# Variants of an antibody Fv against a RelE/ParE family toxin

The target is a type II toxin-antitoxin system RelE/ParE family toxin from Micrococcaceae.

Target sequence: MSYAVQLAPAAVRQLRKLPPDPRRRIQAAIELLAETPRAPGAKKLTGSSGDWRVRTGDYRIIYEIRDAQLIVLVVAMGHRRDIYQH

Starting Fv, with heavy chain (HC) and light chain (LC) each numbered sequentially: VH: QVQLQQSGPRLVRPSQTLSLTCAISGDSITNERVDWSWIRQSPSRGLEWLGRTLYLGSWYNDYAVSVKSRITVNPDTSRNQFTLQLNSVTPEDTALYYCARGESPTPPGMLIFDYWGQGTLVTVSS VL: QSALTQPASVSGSPGQSITISCTGTSSDGVNMDLVSWYQQHPDKAPKVLLYEVSKRPSGVSSRFSGSKSGNTASLTISGLQAEDQADYHCSSFTKHEPAVFGGGTKLTVL

This is the structural model for those sequences.
């Protein structure tokens, strides 16, 4: 069962600003989330609106899972060292 | 000069699918710096963003919550155009439909629409 | 019900200044720190006047200015001219939707 990917406004802008290699890696990770939103490396974040996190290399992807609509909504992404990613 | 030219039927019956096409000149639908949106306007709801398609090495589609179960926006790279499909229409879908190019000049990712099609008034009536 | 509230209409005489308000509700998660304004003449598509509250695109007259206080953004038109008679729409965004619009304000130049 495959989920559709949607990108929040912030995620689109963040993805556009990435260098080519990190961008490709994050896009590949997003494709895997579409197949398996709750993969073993995924962590459900506490204190959020039910957001999840996965990592790919030094990057992290924050997303929501909407099971009823079969949607993975990517809300943000960035390098783990960057407090200011914008 | 960027121009957006709309086409499609102006009358659609309830329960049918509304289909519109937006042809792009002066820019490419694969331009990674912009989004390609559909926006409609009615007296009761004003302007409503419906959805978009965008290319960043892969295609992404995003839809407004109000229509997400019925809408599809499809790019066509060979014709440099994109389409709106809105399924299961009712008279409440009667509106003036625009296609528009969107850009996000600053960090939070808000879309600013700099080029618009001419508009297509679609009436949903039996 | 729009997440952004505008007055339905405003009017002014040539040469005066007028202000159009755009108020967000906290329950809708609308980002009032960044607001755009569009001008729409009859039978034409909207045209962006301001973005990011107060920034003007190239070619937009300095008679159009913007400000924000709390949850209310304002468009001010100084030196009102007959050609300013149009509909004006504010726009913002939410975490999930890249554009949301106010209901629009009809400006009449008397």

All structures and binding outcomes below come from computed models of the complex, not from measurement.

## HC loops facing target R13 and R16

Variant 1 carries two CDR-H3 mutations, HC P to Y at position 107 and P to D at position 108. Owing to this pair, the predicted complex strengthens greatly over the starting design, the initial baseline. HC P107 rests against target R13, while HC P108 grazes target P9, A10 and R13. Afterwards, HC Y107 has no stable partner and HC D108 only brushes target R13, so the contacts do not explain the gain. An acid near a basic helix may help, as may freeing the loop from its prolines, but neither mutation is tested alone. Both are carried forward in the new baseline.

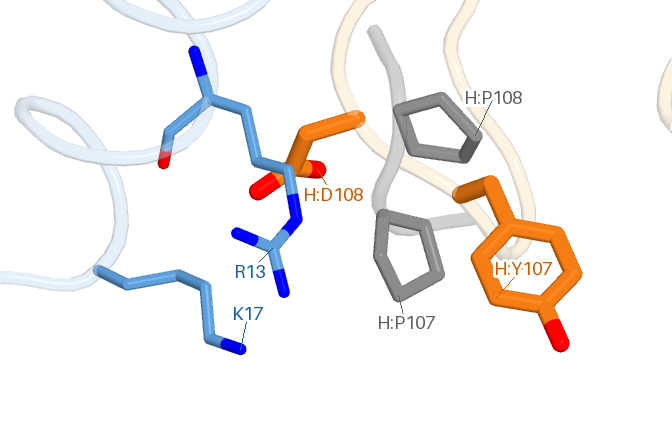
HC P to Y at position 107 and P to D at position 108 near target R13 and K17, with the old binder laid onto the new pose, old side chains gray, new ones orange and target residues blue. Dashes in these pictures mark polar contacts in a single prediction; a bond that most other predictions lack is treated as absent in the text.

Variant 2 changes HC R to D at position 33, in CDR-H1. Should this mutation be made, recognition of the target is expected to deteriorate. Either residue only skims target R16. Elsewhere, HC D62 gains packing against target L7 and HC T106 gains a backbone hydrogen bond to target R13, leaving the decline unexplained. The baseline is kept.

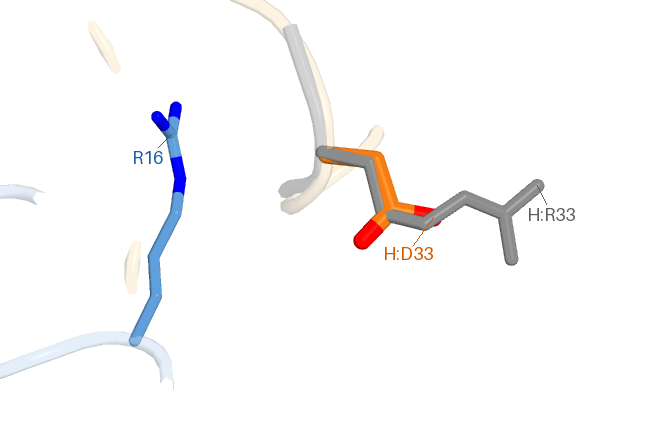
HC R to D at position 33, beside target R16.

## CDR-H2 and the surrounding loops

Variant 3, the binder with HC L to H at position 56 in CDR-H2, is predicted to underperform the baseline by a wide margin. HC L56 lies against the helical target residues L15 and R16 and makes a backbone hydrogen bond to target Q27. With histidine, the binder cannot be placed reliably. A rigid polar ring is probably a poor substitute for leucine against this aliphatic surface, and leucine stays.

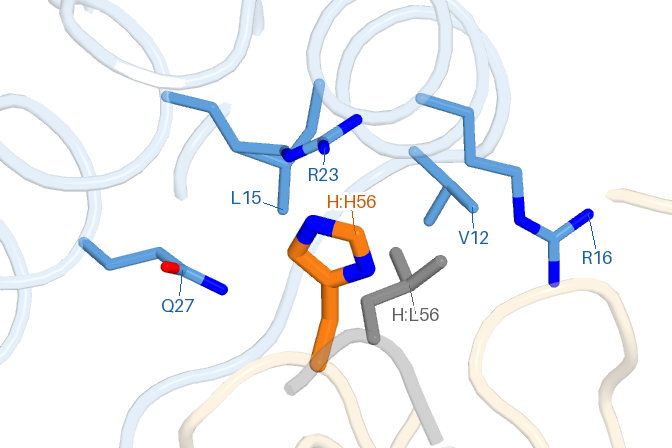
HC L to H at position 56, among target V12, L15, R16, R23 and Q27.

In variant 4, when HC R to L at position 52 is introduced into the baseline, modelled binding declines. HC R52, also in CDR-H2, lightly touches target L7 and V12, whereas leucine makes no lasting contact. In the starting design, this arginine hydrogen-bonds to the backbone of target L7, which suggests that its reach and polar tip are useful. The mutation is dropped.

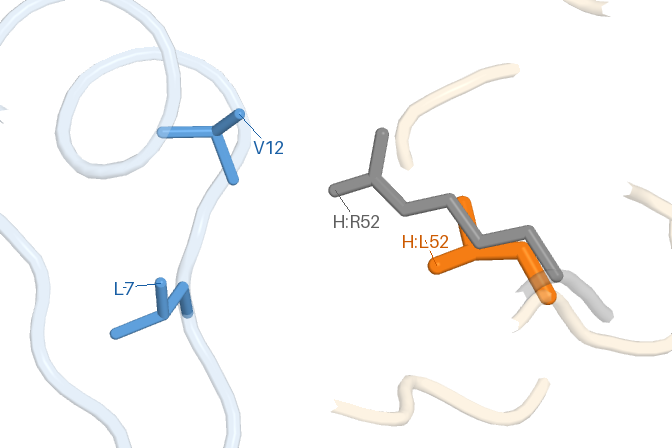
HC R to L at position 52, near target L7 and V12.

Variant 5 combines HC Y to R at position 60 in CDR-H2 with LC P to R at position 98 in CDR-L3. With both in place, the target is predicted to be engaged far worse than by the baseline. HC Y60 covers target V5, L7 and L15 and hydrogen-bonds to target Q27, while LC P98 grazes target P9. The variant has no dependable binding pose. A charge on the hydrophobic patch under the tyrosine is a plausible cause, although the LC mutation may contribute. Neither is kept.

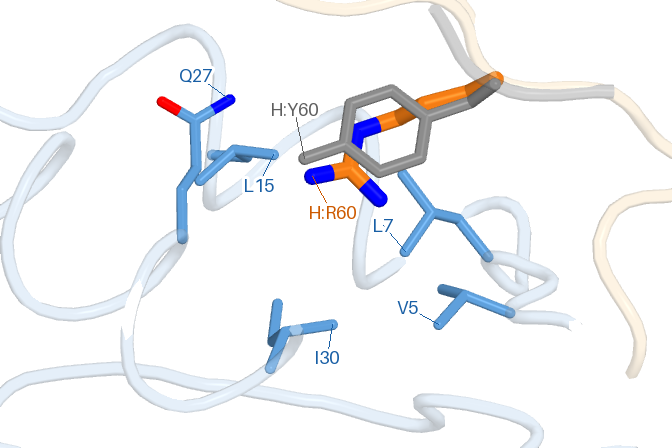
HC Y to R at position 60, with the variant laid onto the baseline pose beside target V5, L7, L15, Q27 and I30.

Variant 6 changes HC D to W at position 35, R to Y at position 52 and Y to N at position 60. By the model's reckoning, it is a much weaker binder than the baseline. The mutations replace the CDR-H1 acid that forms a salt bridge with target R16, the arginine near target L7 and V12, and the ring covering the hydrophobic patch. The resulting pose is too uncertain to assign contacts. Both variants lacking HC Y60 fare badly, consistent with a need for its ring, but neither isolates it. The baseline stands.

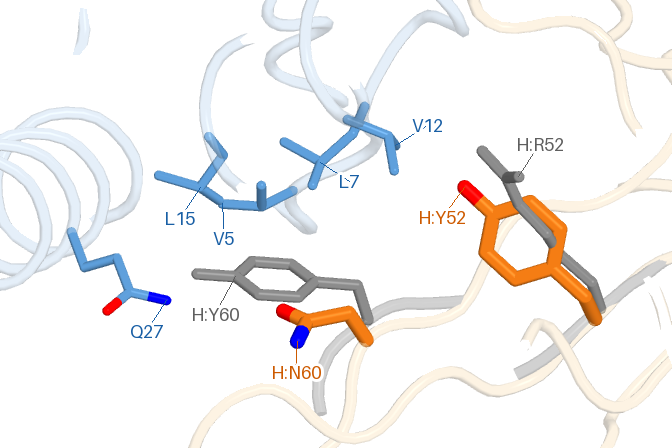
HC Y to N at position 60 and R to Y at position 52, laid onto the baseline pose with target V5, L7, V12, L15 and Q27.

Variant 7 introduces HC R to Q at position 52, HC D to E at position 108 and LC P to E at position 98. Owing to these mutations, the modelled complex weakens sharply. The original residues make only glancing contacts: HC R52 with target L7 and V12, HC D108 with target R13, and LC P98 with target P9. These hardly explain why the variant lacks a well-defined pose. LC P98 may help to shape its loop, though it is never mutated alone. None of the mutations is retained.

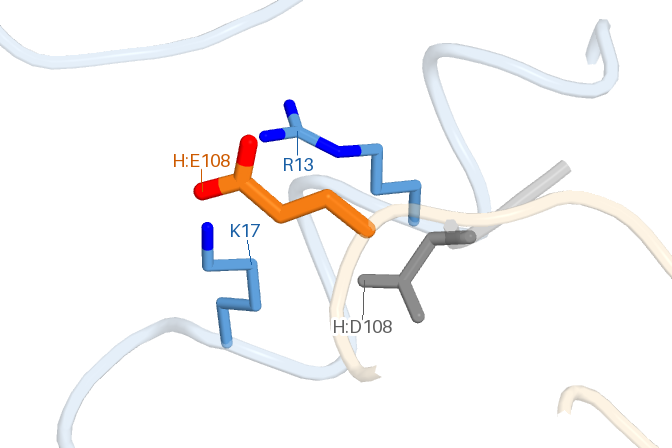
HC D to E at position 108, laid onto the baseline pose near target R13 and K17.

Variant 8 changes HC L to D at position 56, HC G to E at position 109 and LC H to D at position 96. Should all three be made, predicted recognition will deteriorate severely. In the baseline, HC L56 sits against target L15 and R16, HC G109 skims target P9 and R13, and LC H96 leans on target L73. No trustworthy arrangement emerges for the variant, which is set aside. Together with variant 3, it suggests that HC position 56 needs a nonpolar side chain, although the other acids may share responsibility.

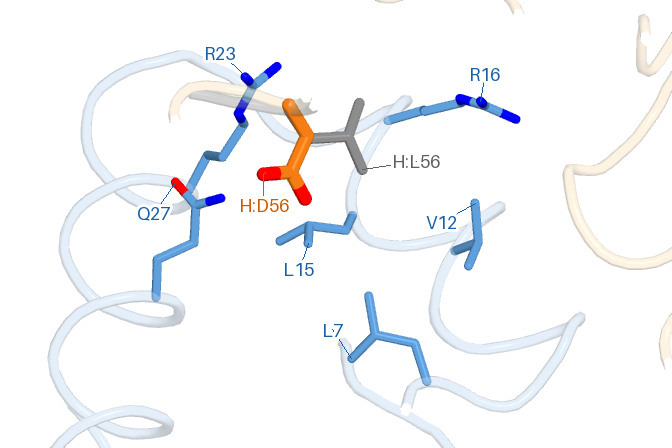
HC L to D at position 56, laid onto the baseline pose among target L7, V12, L15, R16, R23 and Q27.

## CDR-H3 and the interface rim

Variant 9, the binder with HC G to A at position 109 in CDR-H3, roughly matches the baseline in predicted binding. Glycine only brushes target P9 and R13, whereas alanine settles against that proline. HC Y107 also gains packing with target K17, and LC P98 with target P9. A methyl group appears to fit without clear benefit, so glycine remains.

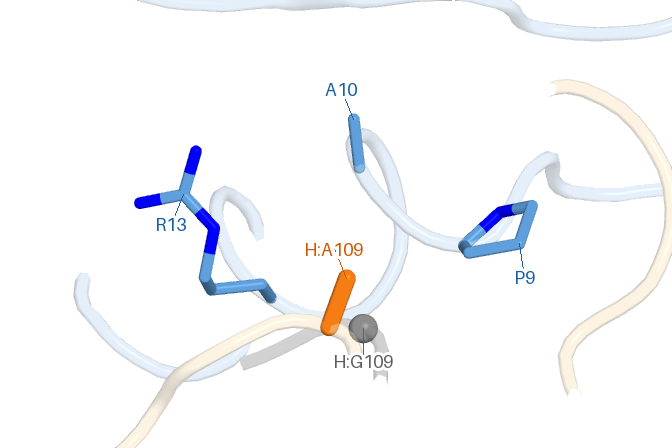
HC G to A at position 109, beside target P9, A10 and R13.

In variant 10, when HC G to E at position 57, LC T to I at position 94 and LC H to Y at position 96 enter the baseline, computed binding declines. HC G57 in CDR-H2 grazes target R23, while the glutamate packs against target R24 and forms a salt bridge with it. In CDR-L3, position 94 stays in marginal contact with target P9. LC Y96 keeps the packing with target L73, extends it to target E64 and R66, and hydrogen-bonds to that glutamate. These added contacts do not account for the decline; lost glycine flexibility is one possible cost. The baseline is unchanged.

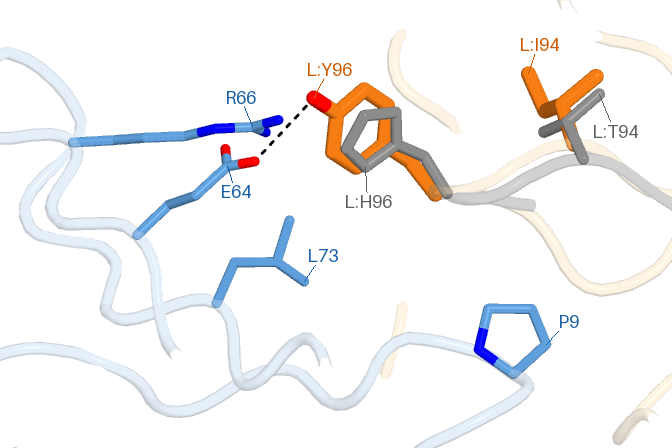
LC H to Y at position 96 and T to I at position 94, with target P9, E64, R66 and L73.

Variant 11 combines HC R to D at position 33, S to L at position 58 and S to Q at position 104. With these in place, the target is engaged better in the model than by the baseline. HC position 33 still only skims target R16. HC S58 in CDR-H2 lightly touches target Q27 and E31, whereas leucine lies against target Q27. In CDR-H3, the longer HC Q104 turns a faint contact with target R16 into a hydrogen bond. HC T106 gains a backbone hydrogen bond to target R13, and LC P98 packs against target P9. Because HC D33 alone is unfavorable in variant 2, the benefit probably comes from one or both serine replacements. All three mutations enter the baseline.

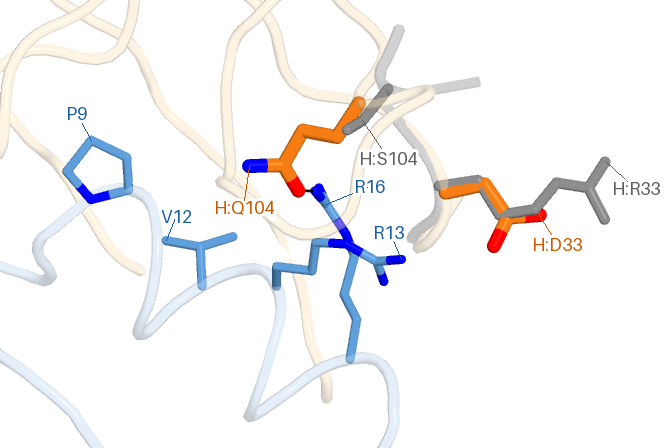
HC S to Q at position 104 and R to D at position 33, with target P9, V12, R13 and R16.

Variant 12 changes HC Y to F at position 107, removing a hydroxyl group. By the model's reckoning, it is a weaker binder than the baseline. Both residues make a backbone hydrogen bond to target R13, but phenylalanine loses the packing against that arginine, and HC T106 loses its backbone hydrogen bond to it. A polar group here may help to position the loop. Tyrosine is retained.

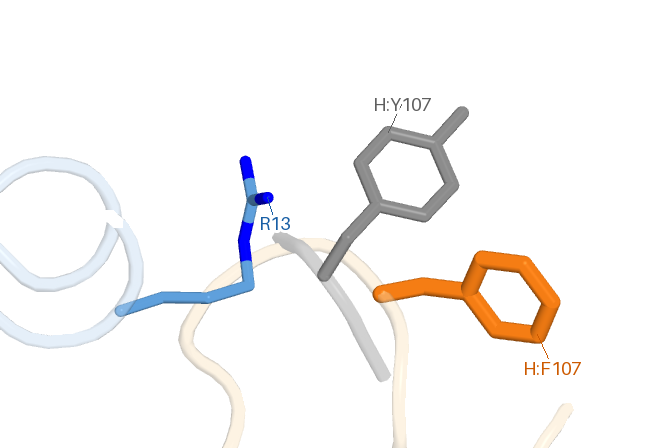
HC Y to F at position 107, beside target R13.

## CDR-L3 and the HC contact with target Q27

Variant 13 changes LC F to E at position 93, in CDR-L3. Owing to this mutation, the predicted complex strengthens. Phenylalanine has no persistent target contact, whereas glutamate lies against target P9 and forms a salt bridge with target R13. Elsewhere, HC Y63 gains a backbone hydrogen bond to target Q6, and HC K68 and Q104 pack against target Q69 and R13, respectively. The salt bridge from HC D35 to target R16 disappears, as do the backbone hydrogen bonds from HC T106 and Y107 to target R13. The new charge pair and accompanying contacts seem to outweigh these losses, and LC E93 joins the baseline.

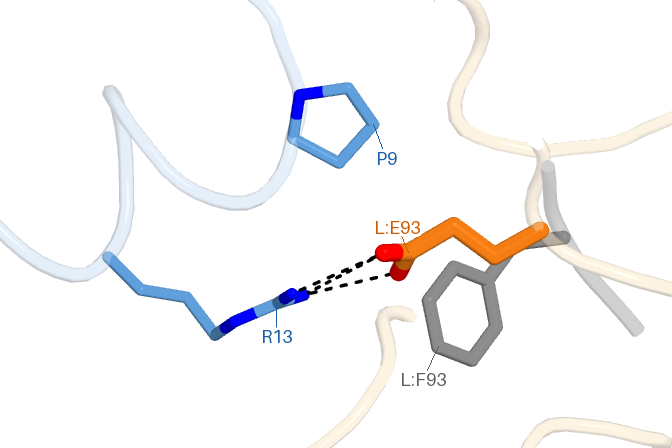
LC F to E at position 93, with target P9 and R13.

Variant 14 introduces HC L to I at position 58, HC Y to D at position 107 and LC H to Y at position 96. Should these mutations be made, recognition is expected to continue essentially unaltered. HC I58 preserves the packing with target Q27. HC Y107 rests on target K17, while aspartate only grazes target R13 and K17. Like histidine, LC Y96 packs against target E64 and L73 and hydrogen-bonds to the former, but it lacks the hydrogen bond to target R66. HC K68 loses its packing with target Q69, and HC Q104 its hydrogen bond to target R16. A ring at HC position 107 thus appears dispensable in this combination, although opposing effects could cancel. The baseline is kept.

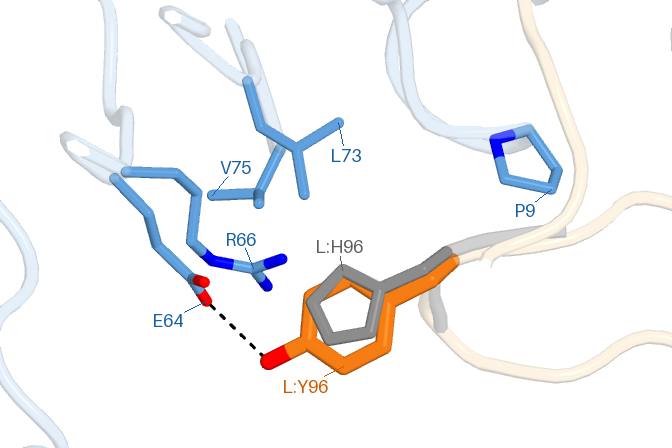
LC H to Y at position 96, among target P9, E64, R66, L73 and V75.

Variant 15, the binder with only LC H to Y at position 96, approximately matches the baseline in computed binding. Tyrosine again preserves the contacts with target E64 and L73 while giving up the hydrogen bond to target R66. HC L54 loses its packing with target V12, and HC Y63 its backbone hydrogen bond to target Q6. Either polar ring seems adequate, which hints that the other mutations cause the decline in variant 10, though that baseline differs. Histidine stays.

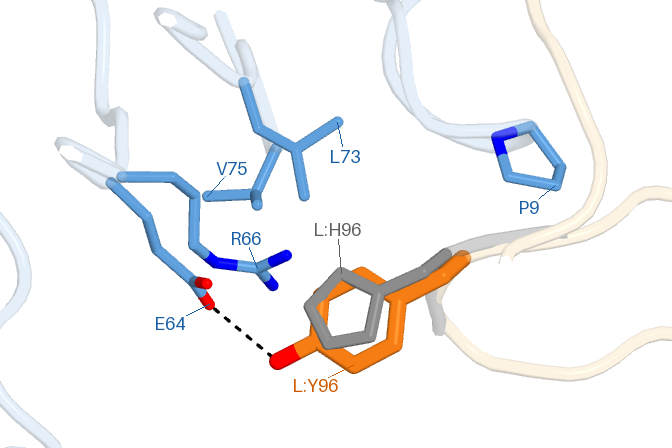
LC H to Y at position 96, shown with target P9, E64, R66, L73 and V75.

In variant 16, when HC L to V at position 58 is introduced into the baseline, predicted binding holds about steady. Leucine lies against target Q27, which the shorter valine scarcely reaches. This packing therefore seems to contribute little, in keeping with the tolerance of isoleucine in variant 14. Leucine is retained.

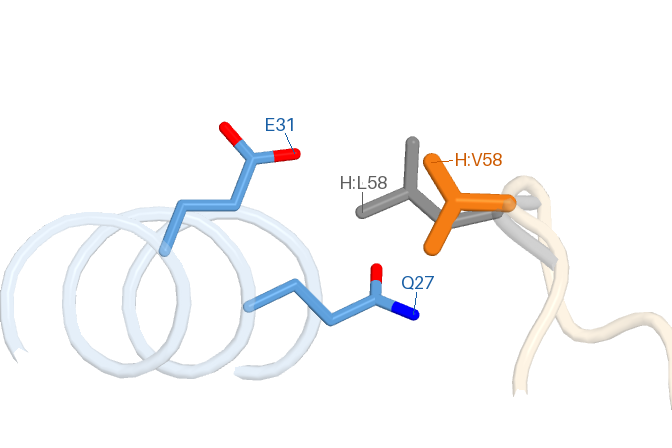
HC L to V at position 58, near target Q27 and E31.

## The whole interface

Variant 13 is the best design overall, with a confidently modelled interface and far better predicted binding than the start. Its HC carries R to D at position 33, S to L at position 58, S to Q at position 104, P to Y at position 107 and P to D at position 108. Its LC carries F to E at position 93.

Final sequence: VH: QVQLQQSGPRLVRPSQTLSLTCAISGDSITNEDVDWSWIRQSPSRGLEWLGRTLYLGLWYNDYAVSVKSRITVNPDTSRNQFTLQLNSVTPEDTALYYCARGEQPTYDGMLIFDYWGQGTLVTVSS VL: QSALTQPASVSGSPGQSITISCTGTSSDGVNMDLVSWYQQHPDKAPKVLLYEVSKRPSGVSSRFSGSKSGNTASLTISGLQAEDQADYHCSSETKHEPAVFGGGTKLTVL

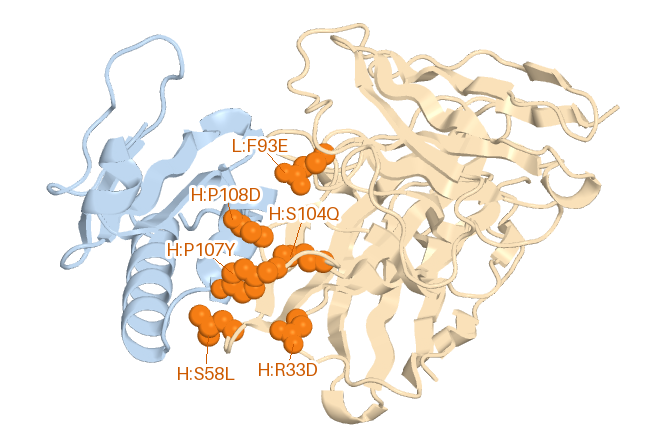
The whole final complex, with the target pale blue, the binder pale orange and side chains that differ from the start as orange spheres.

The predictions favor a binder that covers target V5, L7, V12 and L15 with nonpolar and aromatic side chains, here HC L54, L56 and Y60. Alongside these, HC R52 and D62 hydrogen-bond to the backbone of target L7. The target's basic helical residues call for acidic or polar partners: LC E93 for target R13, HC Q104 for target R16, HC D108 for target K17 and HC E32 for target R23. Target D51 and E64 pair with the basic LC K95, while histidine or tyrosine suits LC position 96. HC position 58 accepts leucine, isoleucine or valine, and HC position 107 does better with tyrosine than phenylalanine.

The predictions disfavor polar replacements for HC L56, leucine in place of HC R52, the proline pair at HC positions 107 and 108, and the tested combinations that remove HC Y60 or LC P98. They also argue against adding an acid merely because a target arginine is nearby, since HC D33 alone forms no salt bridge and lowers predicted binding.